Designing a minibinder for a DUF3795 domain-containing protein

The starting design is a helical minibinder of 71 residues that lays its fourth helix against a DUF3795 domain-containing protein from Bacillota. All structures and binding outcomes here come from computation, not measurement.

Target sequence, possibly a single domain: MPNELIAYCGLYCGACSFKVAFEENNREHIIRMPAYYDRLKNEPLEFCHGCRLENQCGDCSIRDCARDREIEYCSLCDDFPCKILKEFNNDGKPHHAESISNLNLLKDIGKEKWLELQKEKWTCTKCNSRYSWYLKQCQKC

Starting binder: GEQERLEYLLEYVKRMVEHAENLKSKEIKEVFQQAKDAGFTEDEILNAVGDYAEENGYPQIVLFRIFHLFH

Computed backbone of the complex, before any changes:
């Protein structure tokens, strides 16, 4: 389901540390996160299908706004980029810092090409090992 | 002392966990900031959340709802 990997806010869920750790059976993606995450077991998201179908992570004003406006993602909004999205993009988390640029690219090239580019970005070109938000280098090469 | 200090921290932790159970992300952030303003470090707060939730049998999704807001 291609929309499951595209968050309303422009994050690419295919690089989510928990999703990659689960799908690859590889806790290195969790270990690279802050140490308090070490206490989490393998699947706190229980097979996450993305923010479009689930609310497991808690309320999210970006998701709620996009749903209320009936837009598929925030770059389709007339107010893009709004204050809430700018605050999210600039909150100090490196993967959040890509949100607005990701949404602009999505608007320019469409979902299919965007997903191809994101998958290539988060995959090692030599051995096809998957990267994630906190593990951005190949562990085999 | 340290026991009294940890009792104050526990009050913030209980409020954060209650908000996580109710999917109240903004309120989690607000209580977290109040604990920081009271002099607790991020690691102190989040490890205390982990300890409290584990001791009291909360599902791991409750911990995730809190942790992902701060990394």
């Amino acid at each position: 389901m291609p929309n499951e990997l595209i968050a309303y806010c422009g994050l690419y869920c295919g690089a989510c540390s928990f999703k990659v750790a689960f799908e690859e059976n590889n806790r290195e993606h969790i270990i690279r996160m802050p140490a308090y995450y070490d206490r989490l077991k393998n699947e706190p998201l229980e097979f996450c299908h993305g923010c479009r179908l689930e609310n497991q992570c808690g309320d999210c004003s970006i998701r709620d706004c996009a749903r209320d406006r009936e837009i598929e993602y925030c770059s389709l909004c007339d107010d893009f980029p709004c204050k809430i999205l700018k605050e999210f993009n600039n909150d100090g988390k490196p993967h959040h810092a890509e949100s607005i640029s990701n949404l602009n690219l999505l608007k320019d090239i469409g979902k299919e090409k965007w997903l191809e580019l994101q998958k290539e970005k988060w995959t090692c070109t030599k051995c096809n090992s998957r990267y994630s938000w906190y593990l951005k280098q190949c562990q085999k090469c | 002392g340290e026991q009294e200090r940890l009792e104050y921290l526990l009050e913030y932790v209980k409020r954060m966990v209650e908000h996580a159970e109710n999917l109240k992300s903004k309120e989690i952030k607000e209580v977290f900031q109040q604990a920081k303003d009271a002099g607790f470090t991020e690691d102190e707060i989040l490890n205390a959340v982990g300890d409290y939730a584990e001791e009291n049998g909360y599902p791991q999704i409750v911990l995730f709802r809190i942790f992902h807001l701060f990394h």

On that helix, binder Phe64 rests against target Phe18, Leu40, Leu45 and Cys57, while binder Phe67 meets target Tyr36, Tyr37, Arg39 and Leu40. From the third helix, binder Asp51 and Glu54 form salt bridges with target Arg39, and the loop entering the second helix holds target Asp59. Each variant carries replacements in the binder and is compared with the baseline, the best design so far.

Q: Binder Leu23 lies on target Gly58 and, like binder Ser25, hydrogen-bonds to target Asp59, which binder Lys24 grazes. Gain, loss or no change from L23F, K24M and S25D?

A: A large predicted loss, with no reliable pose. Binder Asp25 may repel the aspartate that serine held.

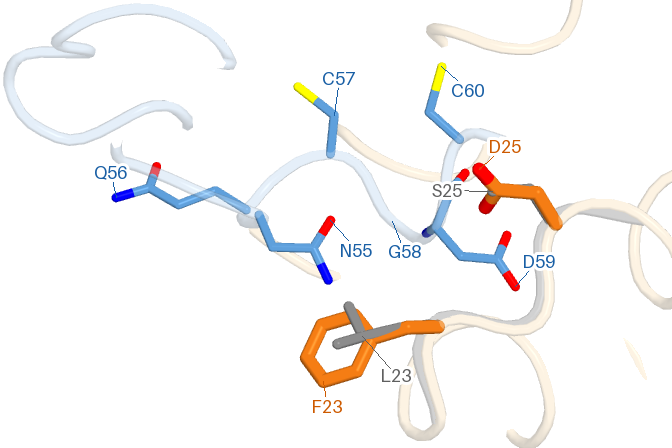
L23F and S25D overlaid on the baseline pose near target Gly58 and Asp59, with old side chains gray, new ones orange and target residues blue. These views use one predicted model apiece and draw its polar contacts as dashes; the text goes by what most predictions agree on, which may be fewer bonds.

Q: Binder Asn47 and Glu54 engage target Arg39, and binder Leu63 touches target Leu40. Do N47Q, E54L and L63R weaken the interaction?

A: Yes, the modelled interaction is far weaker and its geometry uncertain. Removing a salt bridge and putting charge against a leucine could both hurt.

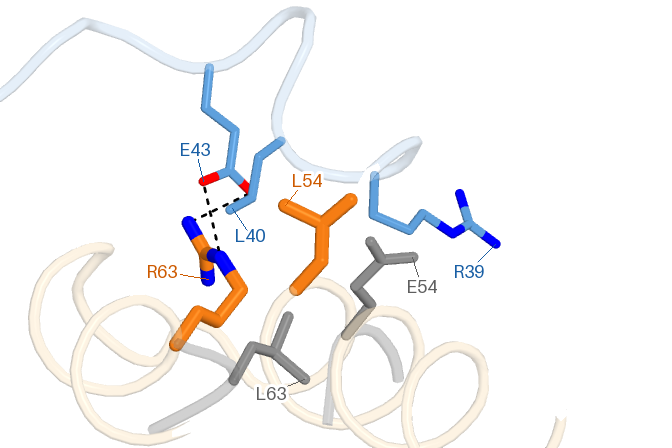
L63R and E54L beside target Arg39 and Leu40.

Q: Binder Leu63 meets target Leu40, binder Arg65 bonds to target Gln56's backbone, and binder Leu69's backbone bonds to target Lys93. How do L63V, R65E and L69F change affinity?

A: They probably lower it sharply, and no dependable complex is predicted. Glutamate cannot donate arginine's hydrogen bond, which may contribute.

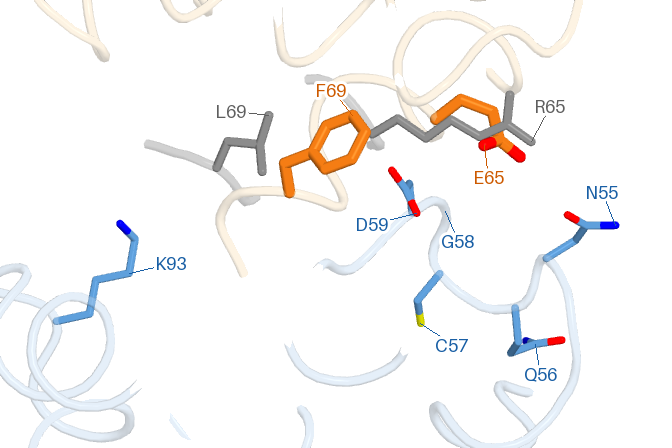
R65E and L69F with target Gln56, Cys57 and Lys93.

Q: Binder Ile61 leans on target Gln56, while binder Phe70 only brushes target Tyr36 and Lys93. Should I prioritize I61V with F70D?

A: No, predicted binding falls. With the placement unresolved, the contacts offer no clear explanation.

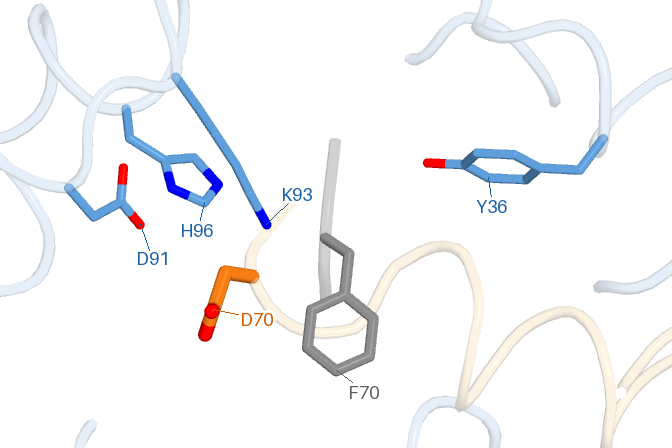
F70D overlaid on the baseline pose near target Tyr36 and Lys93.

Q: Binder Ile61 and Arg65 contact target Gln56, and binder Phe67 nestles against target Tyr36 and Tyr37. Would I61R, R65K and F67V make the design bind any differently?

A: Yes, it is expected to bind far more weakly, and finds no settled position. Valine plausibly covers too little of the tyrosines.

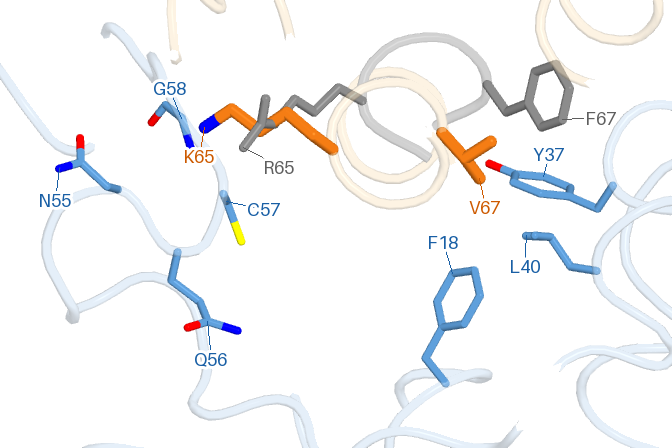
F67V and R65K with target Tyr37, Leu40 and Gln56.

Q: Binder Asp51 pairs with target Arg39, while binder Glu42 and Phe70 skim target Tyr36. How do E42M, D51G and F70Y affect the thermodynamic favorability of binding?

A: It goes down steeply in the prediction, leaving the pose in doubt. Glycine gives up the salt bridge and may loosen the helix.

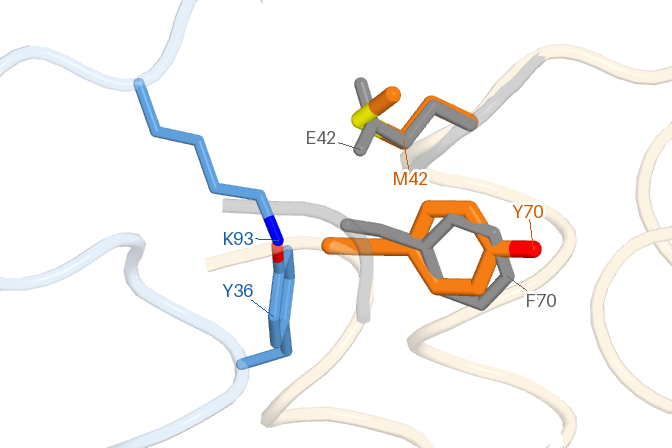
F70Y and E42M overlaid on the baseline pose near target Tyr36 and Lys93.

Q: Binder Glu54, Phe67 and Leu69 contact target Arg39, Tyr37 and Lys93, respectively. Gain, loss or no change from E54K, F67N and L69D?

A: A large computed loss, without a trustworthy structure. Lysine likely repels the arginine, and asparagine sacrifices aromatic packing.

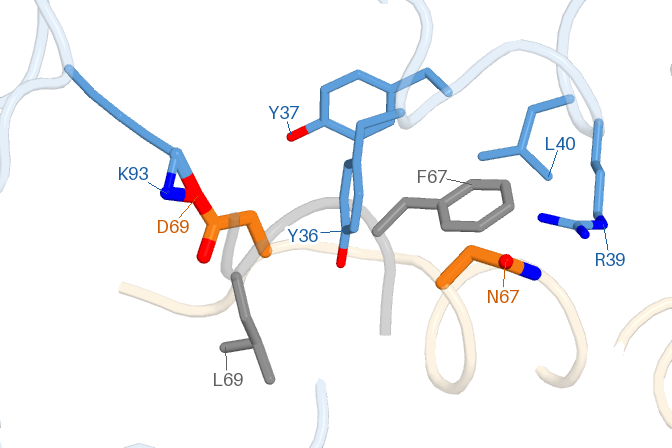
F67N and L69D with target Tyr36, Tyr37 and Lys93.

Q: Binder Glu42 hardly reaches target Tyr36, whereas binder Asp51 and Glu54 both pair with target Arg39. Do E42N, D51N and E54R weaken the interaction?

A: Yes, it is predicted to weaken, and the docking is uncertain. Losing both acidic partners of the arginine is a likely cause.

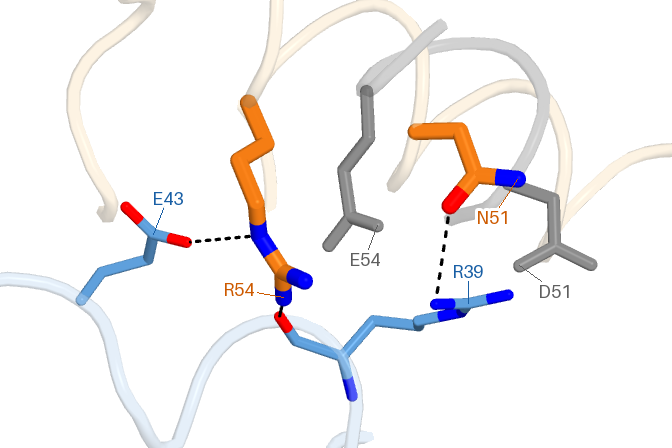
E54R and D51N near target Arg39 and Glu43.

Q: Binder Leu23 touches target Gly58, binder Gly50's backbone bonds to target Arg39, and binder Phe67 covers target Tyr36 and Tyr37. How do L23E, G50D and F67R change affinity?

A: Predicted affinity drops greatly, and no clear arrangement emerges. Three new charges may be hard to accommodate so close to the target.

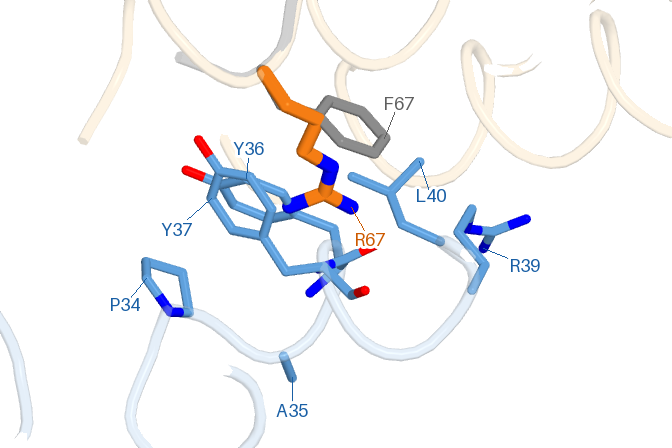
F67R overlaid on the baseline pose beside target Tyr36, Tyr37 and Arg39.

Q: Binder Lys24 grazes target Asp59, binder Ser25 hydrogen-bonds to it, and binder Gln60 bonds to the backbone of target Arg39 and Lys41. Should I prioritize K24R, S25V and Q60V?

A: No, binding is expected to fall. The pose is unreliable, but valine side chains cannot hydrogen-bond, which may matter at both sites.

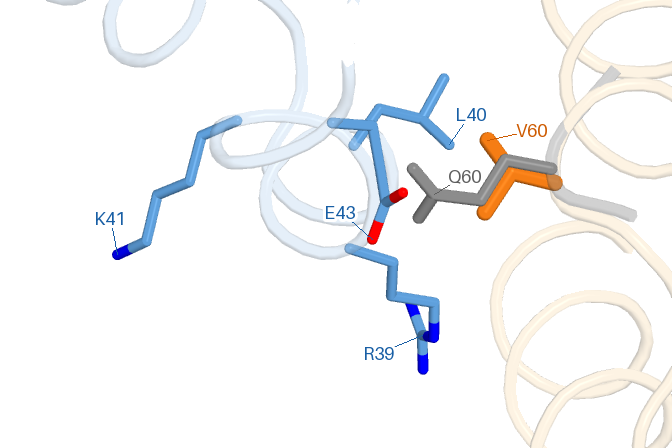
Q60V beside target Arg39, Leu40 and Lys41.

Q: Binder Phe67 sits against target Tyr36, Tyr37, Arg39 and Leu40, and binder His71 against target Met33, Pro34, Tyr37 and Tyr134. Would F67Y with H71S bind any differently?

A: Yes, more strongly in the prediction, and this becomes the baseline. Binder Tyr67 stays on both tyrosines, while binder Ser71 touches target Pro34 and keeps a hydrogen bond to target Tyr37. Binder Gln60 lets go of target Lys41. The contacts mostly shrink, so they do not explain the gain.

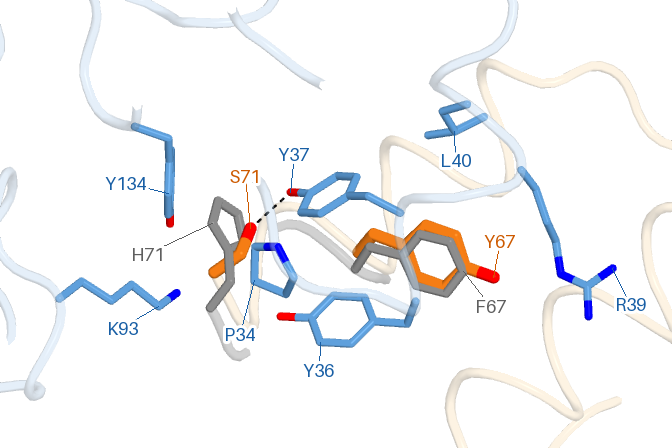
H71S and F67Y with target Pro34, Tyr36 and Tyr37.

Q: Binder Asn47 and Phe70 now make backbone hydrogen bonds to target Arg39 and Tyr36, respectively, and binder Gly50 just reaches that arginine. How do N47T, G50W and F70Y affect the favorability of binding?

A: Computed favorability plunges, with no convincing pose. Tryptophan may crowd the space that glycine leaves for the arginine.

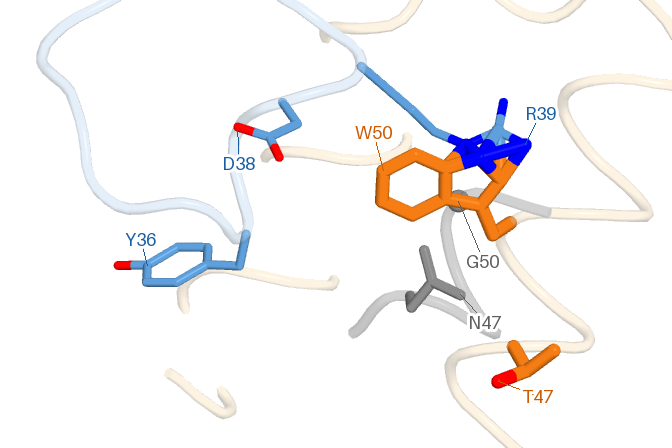
G50W and N47T near target Tyr36 and Arg39.

Q: Binder Leu23 rests on target Gly58, and binder Ser25 bonds to target Asp59's backbone. Gain, loss or no change from L23K with S25N?

A: Essentially no predicted change, so the baseline stays. Binder Lys23 keeps leucine's contacts. Binder Asn25 adds contacts, including a bond to target Cys57's backbone, but binder His68 loses its own bond there, perhaps cancelling the benefit.

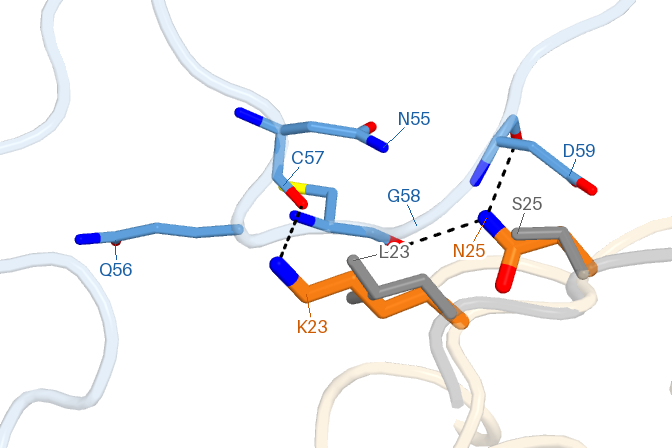
S25N and L23K along target Cys57, Gly58 and Asp59.

Q: Binder Glu54 forms a salt bridge with target Arg39, and binder Phe70's backbone bonds to target Tyr36. Do E54M and F70I weaken the interaction?

A: Yes, greatly, in the model. Binder Met54 still touches the arginine but cannot pair with its charge, binder Ile70 makes no lasting contact, and binder Leu69 loses its bond to target Lys93. Packing alone seems a poor substitute for the salt bridge, though either replacement could be responsible.

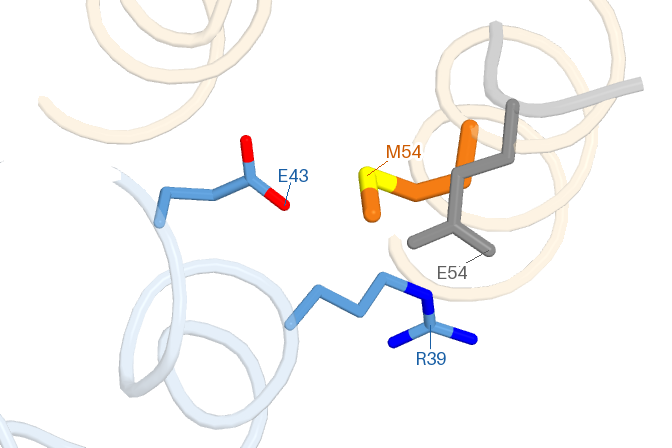
E54M beside target Arg39 and Glu43.

Q: Binder Gly50 lightly touches target Arg39, and binder Leu69's backbone bonds to target Lys93. How do G50Q and L69I change affinity?

A: They probably lower it a great deal, and the predicted placement is doubtful. Glutamine may obstruct the arginine, while branched isoleucine could strain the helix end.

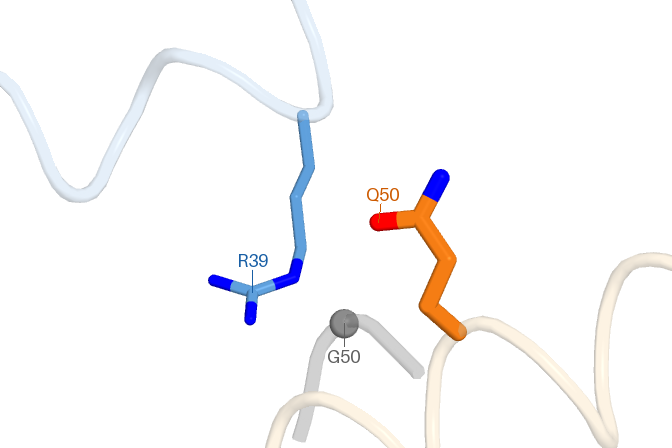
G50Q next to target Arg39.

Q: Binder Leu23 and Ser25 hold target Gly58 and Asp59, while binder Phe64 now meets target Phe18, Phe47 and Cys57. Should I prioritize L23F, S25N and F64M?

A: Yes, predicted binding rises, and all three enter the baseline. Binder Phe23 extends to target Asn55, binder Asn25 bonds to the backbone of target Cys57 and Asp59, and binder Met64 settles against target Phe18, Leu40 and Leu45. Broader loop coverage and flexible hydrophobic packing may outweigh bonds lost by binder Gln60 and His68, but no single replacement can be credited.

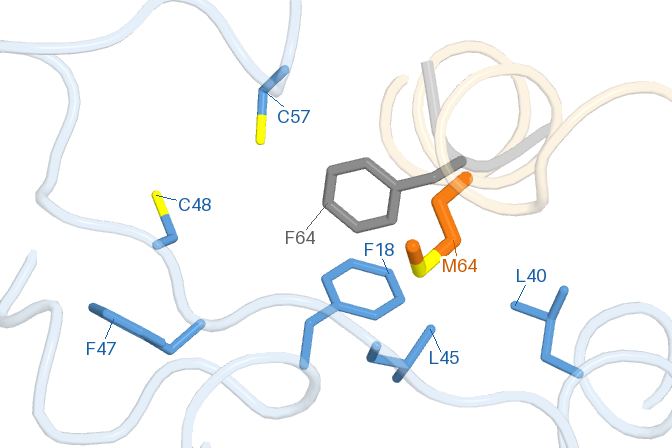
F64M among target Phe18, Leu40, Leu45 and Phe47.

Q: Binder Phe23 covers target Asn55 and Gly58, binder Gln60 contacts target Leu40 and Glu43, and binder Met64 lies against target Phe18, Leu40 and Leu45. Would F23K, Q60D and M64Y alter binding?

A: Yes, modelled binding is stronger, making this the baseline. Binder Lys23 hydrogen-bonds to target Asn55's backbone. Binder Asp60 bonds to the backbone of target Lys41 and Asn42, and to the latter's side chain. Binder Tyr64 spans target Phe18, Leu40, Phe47 and Cys57. Aspartate readily accepts bonds from backbone amides, so the gain may reflect better polar anchoring around a hydrophobic center.

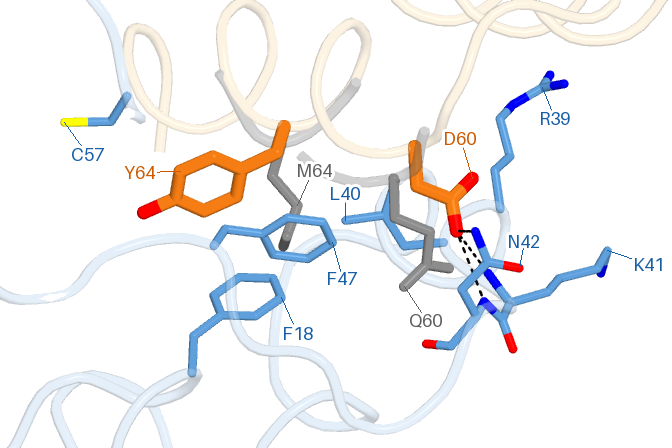
Q60D and M64Y with target Phe18, Lys41, Asn42 and Phe47.

Q: Binder Lys24 skims target Asp59, binder Asn25 bonds to target Cys57 and Asp59, and binder Leu46 touches target Tyr36. How do K24R, N25H and L46Y affect the favorability of binding?

A: It is predicted to go far down. Binder Arg24 and Tyr46 keep their predecessors' contacts, but binder His25 merely rests on target Asp59, and binder Lys26 loses its backbone bond there. The missing hydrogen bonds seem the likeliest cause.

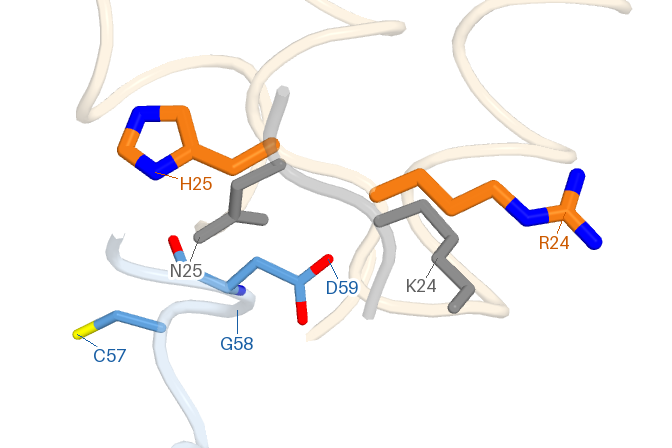
N25H and K24R along target Cys57, Gly58 and Asp59.

Q: Binder Lys24 brushes target Asp59, binder Asn25 holds target Cys57 and Asp59, and binder Tyr67 meets target Tyr36, Tyr37 and Arg39. Gain, loss or no change from K24E, N25S and Y67M?

A: A large predicted loss. Binder Ser25 keeps only a bond to target Asp59's backbone, and binder Met67 no longer reaches target Arg39. Binder Glu24 makes little contact but brings negative charge near target Asp59. All three may contribute.

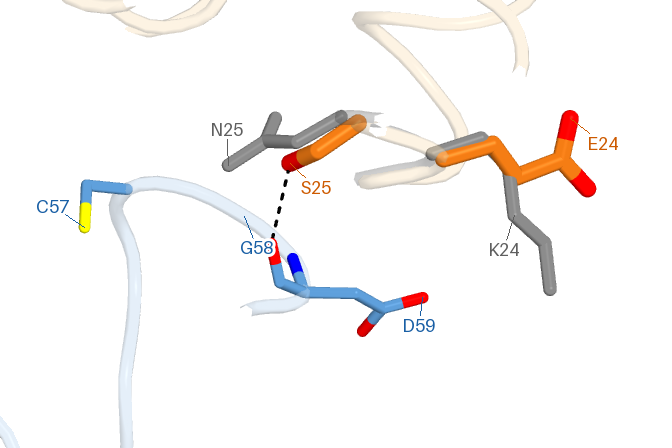
N25S and K24E beside target Cys57, Gly58 and Asp59.

The best design carries L23K, S25N, Q60D, F64Y, F67Y and H71S. It is predicted to bind far better than the start, with a confidently modelled interface.

Final binder: GEQERLEYLLEYVKRMVEHAENKKNKEIKEVFQQAKDAGFTEDEILNAVGDYAEENGYPDIVLYRIYHLFS

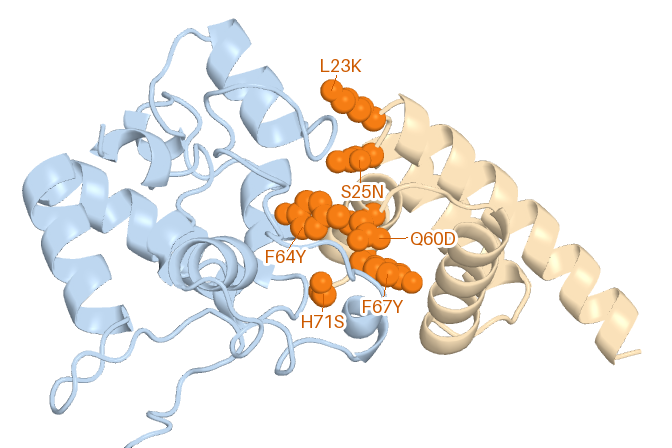
The final complex, with the target pale blue, the binder pale orange and side chains that differ from the start as orange spheres.

The predictions favor a binder whose fourth helix offers a large side chain with hydrophobic surface at position 64, against target Phe18 and Leu40, and an aromatic ring at 67, against target Tyr36 and Tyr37. Tyrosine fills both roles in the best design. Around them, they favor hydrogen bonds to the target's loops from binder Lys23, Asn25, Asp60 and Arg65, with a small polar residue at 71. Target Arg39 appears best served by acids at binder positions 51 and 54, with glycine leaving room at 50.

Because replacements always come in groups, these preferences are inferences. The predictions argue against removing those acids, enlarging binder Gly50, giving up the ring at binder position 67, or placing aspartate, valine or histidine at binder position 25.